# Side-chain swaps in a nanobody designed against Cas1

The target is Cas1 from Mycoplasmopsis synoviae, a CRISPR-associated endonuclease, and the sequence used may cover only one domain. The site lies mostly on beta strands and their connecting loops, where lysines and acidic residues mingle with aliphatic side chains.

Target sequence: MAKKVVEIKETEYLFFYLNSLIVKKENNKIVLPLSNIDTILISNPYCTISVPLINAIVSNNINLIICNKDFEPNVQLLSIIPNFDTFKT

Starting nanobody: QVQLVESGGGLVQAGGSLRLACIASGRTSSINAMAWFRQAPGKEREFVAAIYWSLGTAYYGESVKGRFTISRDNAKNTVYLQMNRLKPEDTAVYFCAATTIEDIDDFDESDFGFWGQGTQVTVSS

Predicted complex (target, then binder):
Amino acid sequence: MAKKVVEIKETEYLFFYLNSLIVKKENNKIVLPLSNIDTILISNPYCTISVPLINAIVSNNINLIICNKDFEPNVQLLSIIPNFDTFKT
Amino acid sequence: QVQLVESGGGLVQAGGSLRLACIASGRTSSINAMAWFRQAPGKEREFVAAIYWSLGTAYYGESVKGRFTISRDNAKNTVYLQMNRLKPEDTAVYFCAATTIEDIDDFDESDFGFWGQGTQVTVSS
């Protein structure tokens, strides 16, 4: 299937369940399978994102981009280099 | 039971902008998502963008990433497509579509039961 770009435009809670991105606000939710996503753009600076979702995004090779309060791209998620972990011991 | 009317199409030079609108009428309370598709001459219809009505989560095809923005106005039952940095390759008939299906995961044409007549967008160099 062709992968898509998802934009989170409103103040929402983003979490992970059953290999899916859950987008939730009040009594509403949307379930988006991570296998269908290429990029997640969070353009609203007041969203909440869970740690399990962050790890799942990396595991699925998804680009995560987060905007600042002026709605400009500010943060991109990058995986940790394995060689870095061997230096920590 | 849901009627969709597009507007805002036209002729524009490359690098320019257009804003399409789609007004929904009829049984609009059952709409879960609205979308734009496009069809260039001799090509298959292509997904452009979609927006969930309740949460405003937007979904874009890769060919329009960073150039097009979809938005909605629930009070006016209207969805908009802001098209920036237009290219000749964006020339197509743009169709508004709507669905009542609650669990859409791929935004395929078959997920959309209601369609407008389309509006022509022509981008000249």

Numbering runs sequentially along each chain, without an antibody scheme. All structures and outcomes here were computed, and none was confirmed by experiment. Each variant was built on and compared with the current lead, initially the starting nanobody, for which no reliable binding pose was predicted.

## 1. Position 55

L55H, in CDR2, came out behind in the prediction. Histidine put a polar ring in place of an aliphatic chain, but neither design docked convincingly, so contacts could not explain the result.

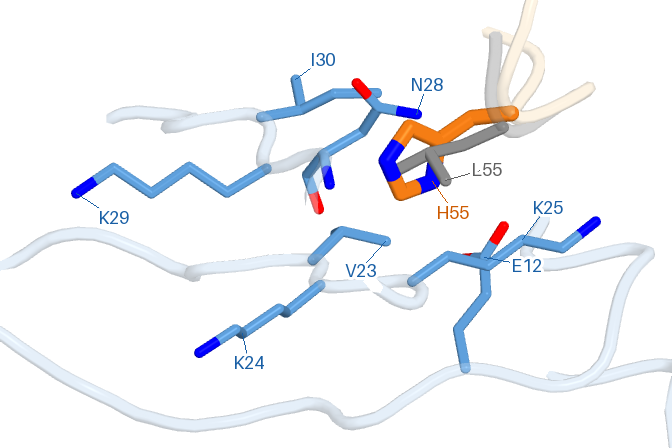
L55H near target V23, K25 and I30, with the old side chain gray, the new one orange and target residues blue. Dashes in these pictures mark polar contacts in a single prediction; the description keeps to bonds found in a majority of the models.

## 2. Positions 55 and 59

The CDR2 pair L55N and Y59E was predicted to bind worse. Both swaps traded hydrophobic surface for polar groups. The pose stayed uncertain, and their effects could not be separated.

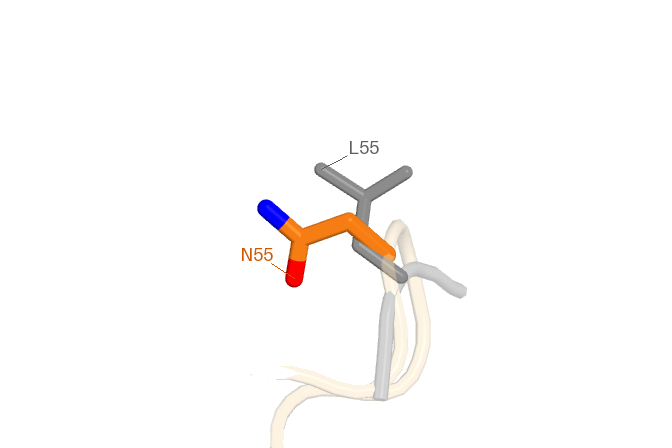
L55N, with the old binder laid onto the new pose and no target residue close enough to draw.

## 3. Position 58

A58T was computed to be unfavorable. It added a branched, hydroxyl-bearing side chain to CDR2, again without a dependable pose to interpret.

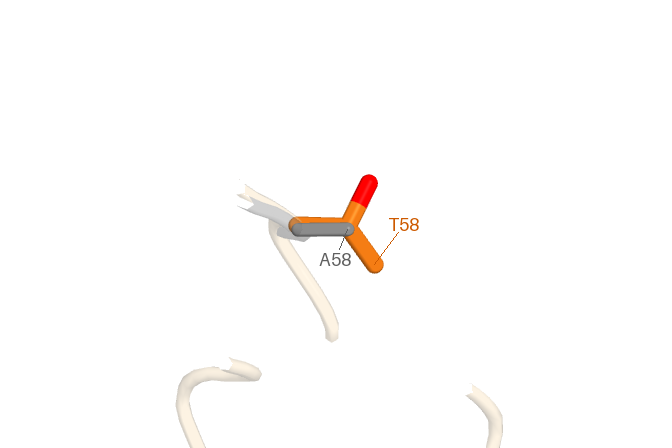
A58T, with the old binder laid onto the new pose and no target residue within drawing range.

## 4. Positions 55 and 113

Combining L55V with G113D in CDR3 left the prediction about level. The shorter side chain and added charge did not settle the pose, and the starting design remained the current lead.

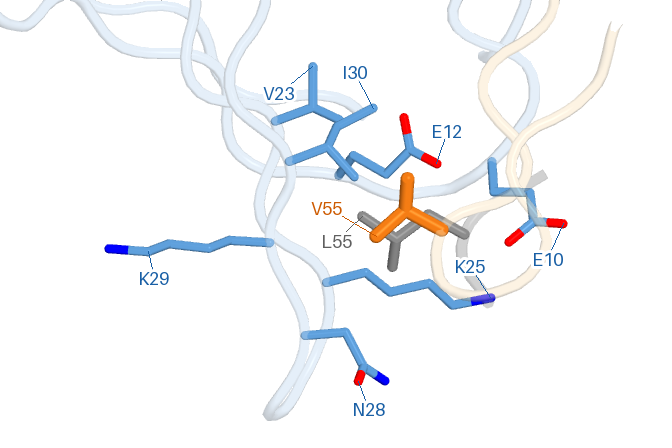
L55V beside target V23, K25 and I30.

## 5. Position 55

L55I came out ahead in the prediction and became the current lead. A credible pose appeared, with I55 against target E12, V23, K25, N28, K29 and I30. Isoleucine matches leucine in size but branches nearer the backbone, so shape probably mattered on this patch of aliphatic groups and lysine stems.

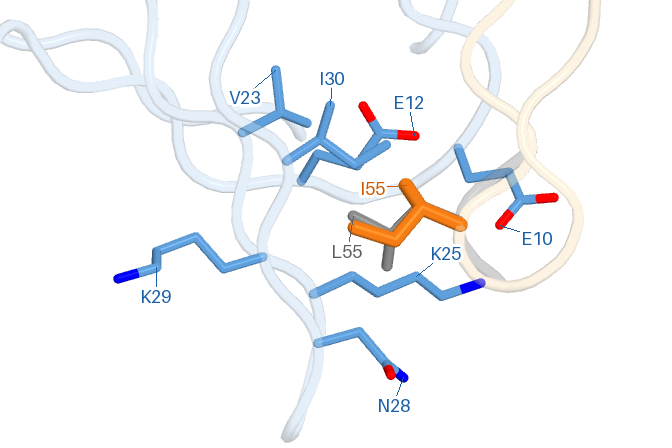
L55I among target V23, K25, N28 and I30.

## 6. Position 58

With A58V, the design was predicted to bind much worse. A58 had formed a backbone-to-backbone hydrogen bond with target E7, whereas the variant had no trustworthy pose. Since threonine had also fared poorly, branching here may interfere with the close approach of the two backbones.

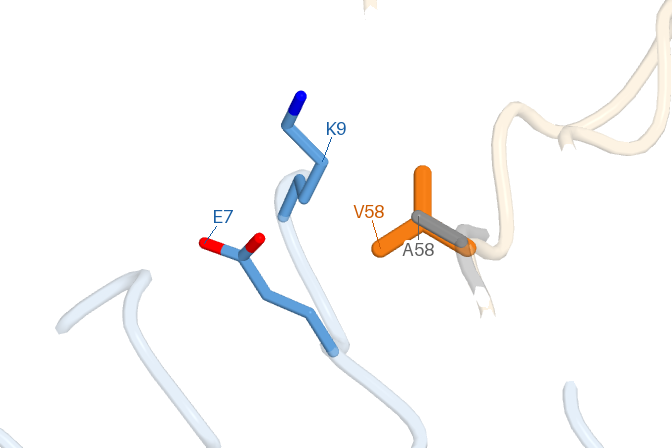
A58V near target E7 and K9, with the variant laid onto the earlier design's pose.

## 7. Position 57

T57V, in CDR2, was computed to be favorable and was kept. Threonine had hydrogen-bonded to target E12, while valine, with a methyl replacing the hydroxyl, rested against target I8 and V23. That nonpolar fit apparently outweighed the lost bond.

Nearby, binder G56 gained a backbone bond with target K9, and binder I51 packed against the same lysine. I55 exchanged target K29 for K24.

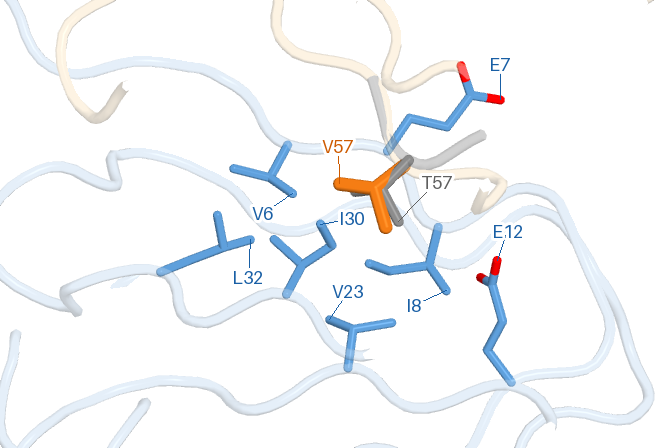
T57V beside target I8, E12 and V23.

## 8. Positions 55 and 56

Together, I55F and G56D fell far behind in the prediction. The bulkier F55 lost target E12, V23 and K24, though it reached K29. D56, also in CDR2, kept the backbone bond with target K9 and formed a salt bridge to it. However, it lost glycine's backbone bonds to target E10 and E12 and brought negative charge near E10.

Binder I51 also lost target K9, and V57 lost target V23. Either swap could have contributed.

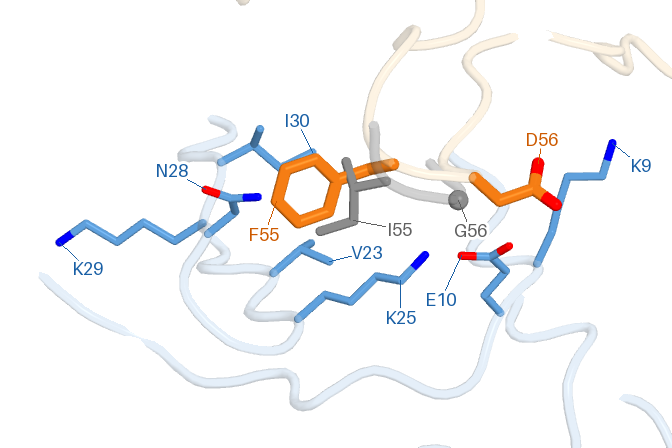
I55F and G56D near target K9, E10, V23 and I30.

## 9. Position 56

G56Q was predicted to bind worse. Glutamine lay against target K9 and E10 and kept the K9 backbone bond, but the bonds to E10 and E12 disappeared. So did a salt bridge from framework R72 to target E10. Even a neutral side chain seemed to disturb an arrangement that glycine allowed.

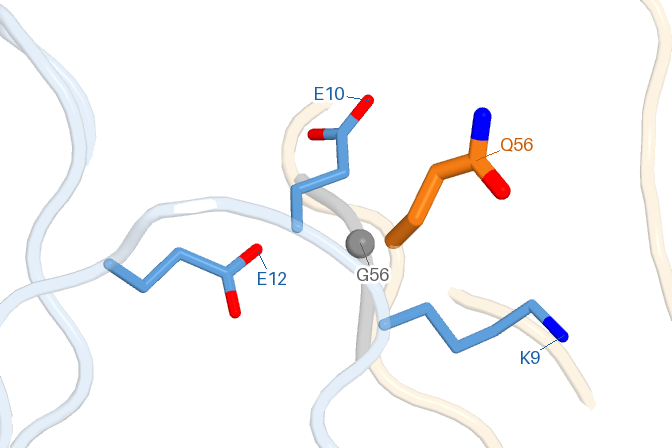
G56Q facing target K9, E10 and E12.

## 10. Positions 54 and 56

Pairing S54K with G56D was computed to be unfavorable. In CDR2, K54 packed against target N28, which serine had only grazed. D56 bridged to target K9 and kept backbone bonds to K9 and E10, but lost the one to E12 and sat near E10's like charge. Binder I51 lost target K9. Aspartate was a plausible culprit, although lysine's share was not isolated.

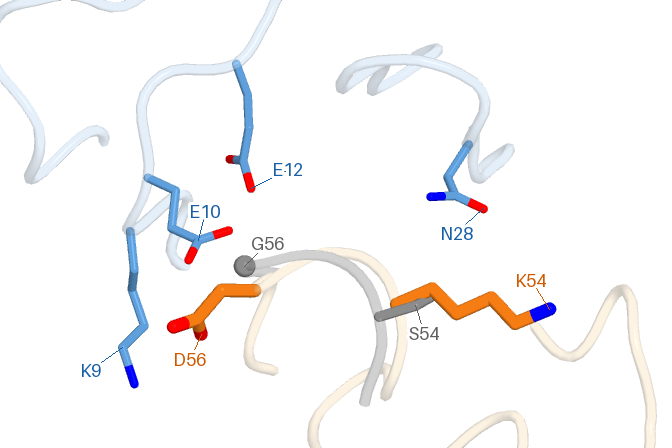
S54K and G56D near target K9, E10, E12 and N28.

## 11. Positions 55 and 57

The swaps I55V and V57T came out far behind in the prediction. I55 had covered target V23, I30 and their neighbors, and V57 had met target I8 and V23. With one shortened and the other polar again, no reliable pose remained. Stripping nonpolar surface from both likely weakened the loop's anchor.

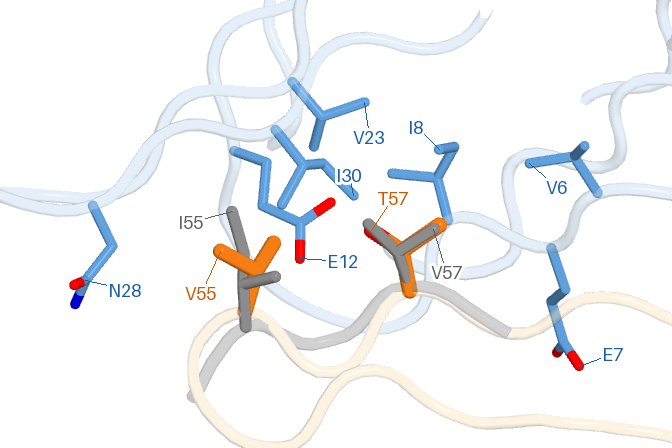
I55V and V57T near target I8, V23 and I30.

## 12. Positions 52 and 54

Y52L plus S54N, both in CDR2, was predicted to bind better, making this variant the current lead. The smaller L52 preserved tyrosine's packing against target I30. N54 formed a hydrogen bond involving backbone with target N28, where serine had made only glancing contact. That bond may have helped, but neither swap was tried alone.

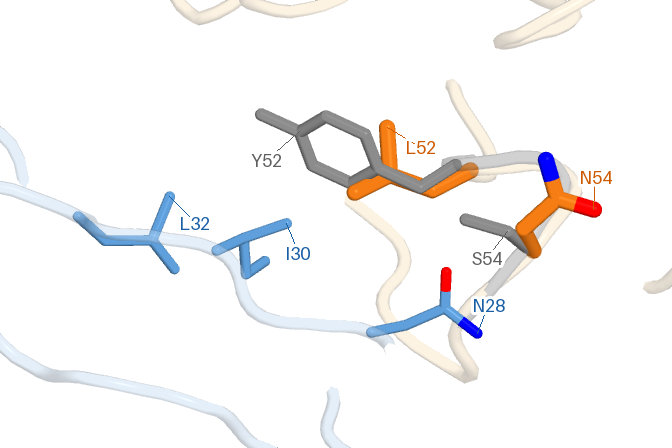
Y52L and S54N beside target N28, I30 and L32.

## 13. Positions 59 and 106

Y59L in CDR2 and D106Y in CDR3 came out ahead in the prediction, and both were carried forward. L59 retained target K4 but gave up tyrosine's contacts with V6 and L32. Y106 only brushed target K4 and N36, much as aspartate had brushed M1 and K4.

Framework E62 gained contact with target K3 and D38, while G56 lost its bond to target E10. These mixed changes offered no clear explanation.

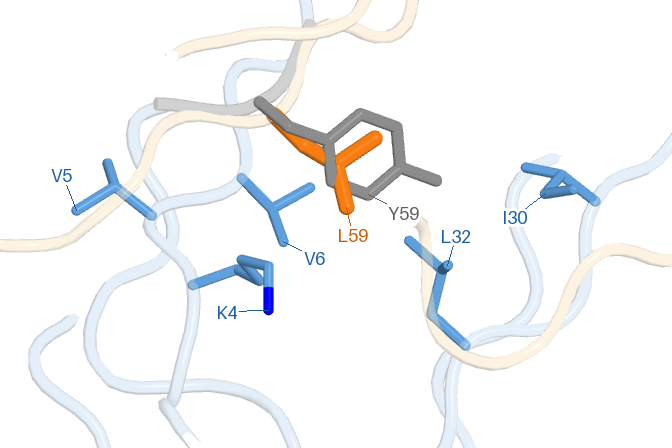
Y59L near target K4, V6 and L32.

## 14. Position 55

I55S was computed to be strongly unfavorable. Isoleucine had packed against target V23, K24, K25, N28, K29 and I30, whereas serine merely skimmed E10, E12, N28 and I30. The backbone bonds from N54 to target N28 and G56 to target K9 vanished too, suggesting that isoleucine held the surrounding loop in place.

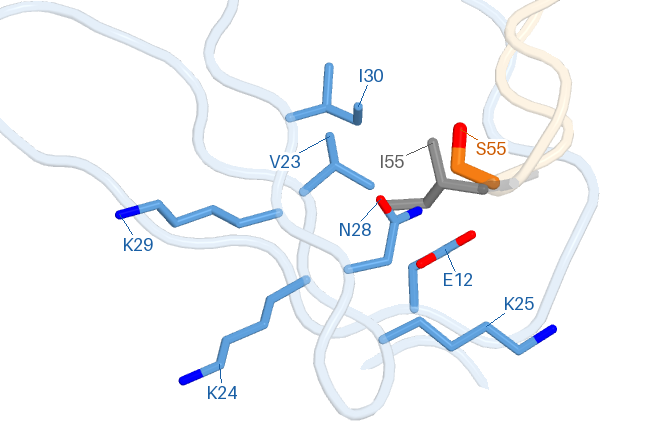
I55S near target V23, K25, N28 and I30.

## 15. Position 56

On its own, G56D was predicted to bind far worse. Aspartate kept the backbone bond with target K9 and packed against K9 and E10, but lost the bond to E12. Framework R72 again lost its salt bridge to target E10. Repulsion from E10 probably added to the cost of having any side chain here.

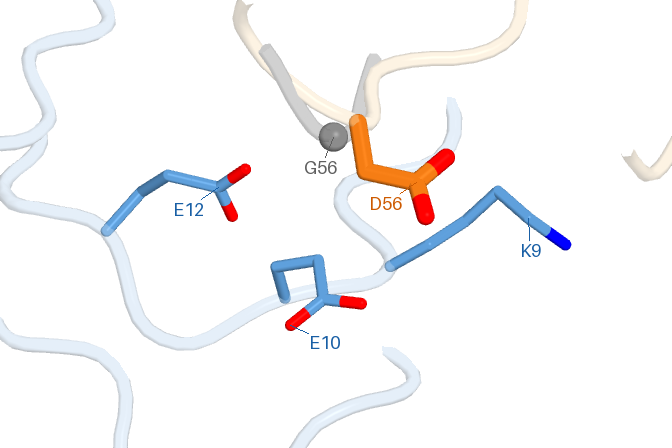
G56D beside target K9, E10 and E12.

## 16. Positions 54 and 57

N54E with V57R landed well behind in the prediction. N54 had bonded to target N28 and V57 had packed against target V23, but the variant could not be placed with confidence. Arginine seemed ill suited to that nonpolar spot, though glutamate may also have been responsible.

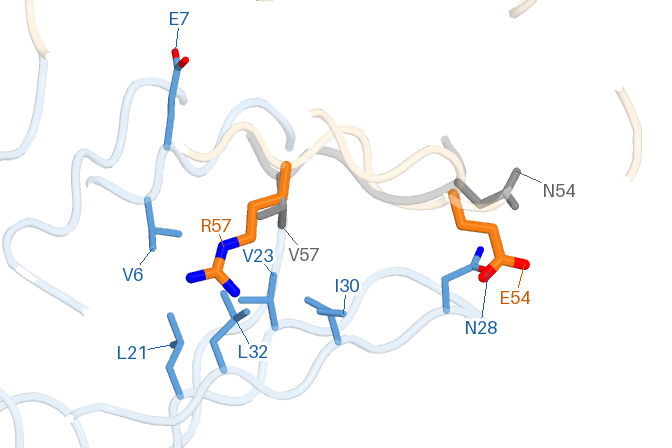
N54E and V57R near target V23, N28 and I30, with the variant laid onto the earlier design's pose.

## 17. Position 51

I51E, in CDR2, made essentially no difference to the prediction and was not kept. A salt bridge to target K9 replaced packing against that lysine. Meanwhile, I55 lost target K25 and N28, and framework Y60 lost its packing on target V5, perhaps offsetting the new attraction.

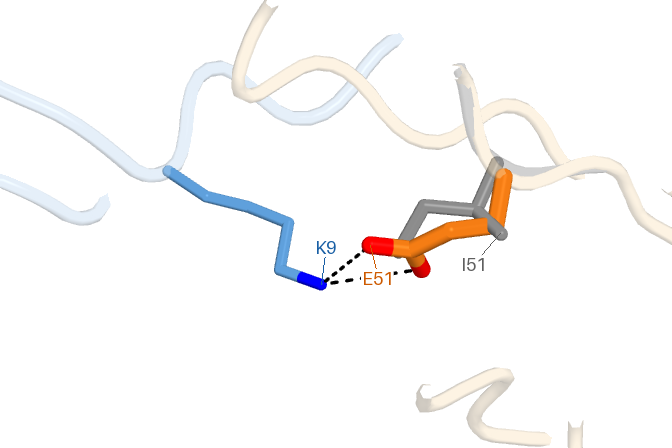
I51E next to target K9.

## What the predictions favor

The best design was variant 13, carrying Y52L, S54N, L55I, T57V, Y59L and D106Y. It came out far ahead of the start in the prediction, with a confidently modelled interface.

Final nanobody: QVQLVESGGGLVQAGGSLRLACIASGRTSSINAMAWFRQAPGKEREFVAAILWNIGVALYGESVKGRFTISRDNAKNTVYLQMNRLKPEDTAVYFCAATTIEDIDYFDESDFGFWGQGTQVTVSS

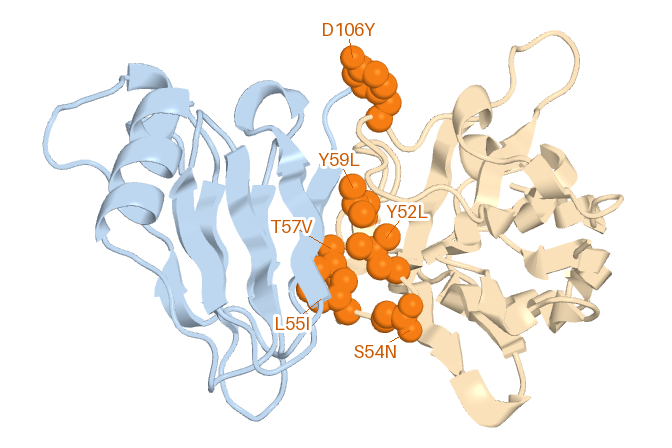
The whole final complex, with the target pale blue, the binder pale orange and side chains that differ from the start as orange spheres.

CDR2 and the adjoining framework carried the modelled interface. Binder G56, A58 and Y60 paired their backbones with target K9, E7 and V5. Framework R72 and K65 formed salt bridges with target E10 and D38, and F47 packed against target K4, though these framework residues were never varied.

The predictions favored isoleucine at binder position 55 and valine at 57 to cover the target patch around V23 and I30, with glycine at 56 and alanine at 58 where the backbones met. L52, N54, L59 and Y106 were supported only as pairs, and position 51 accepted either isoleucine or glutamate beside target K9. The predictions argued against polar residues at 55 or 57, branching at 58, and a side chain at 56, particularly an acidic one next to target E10.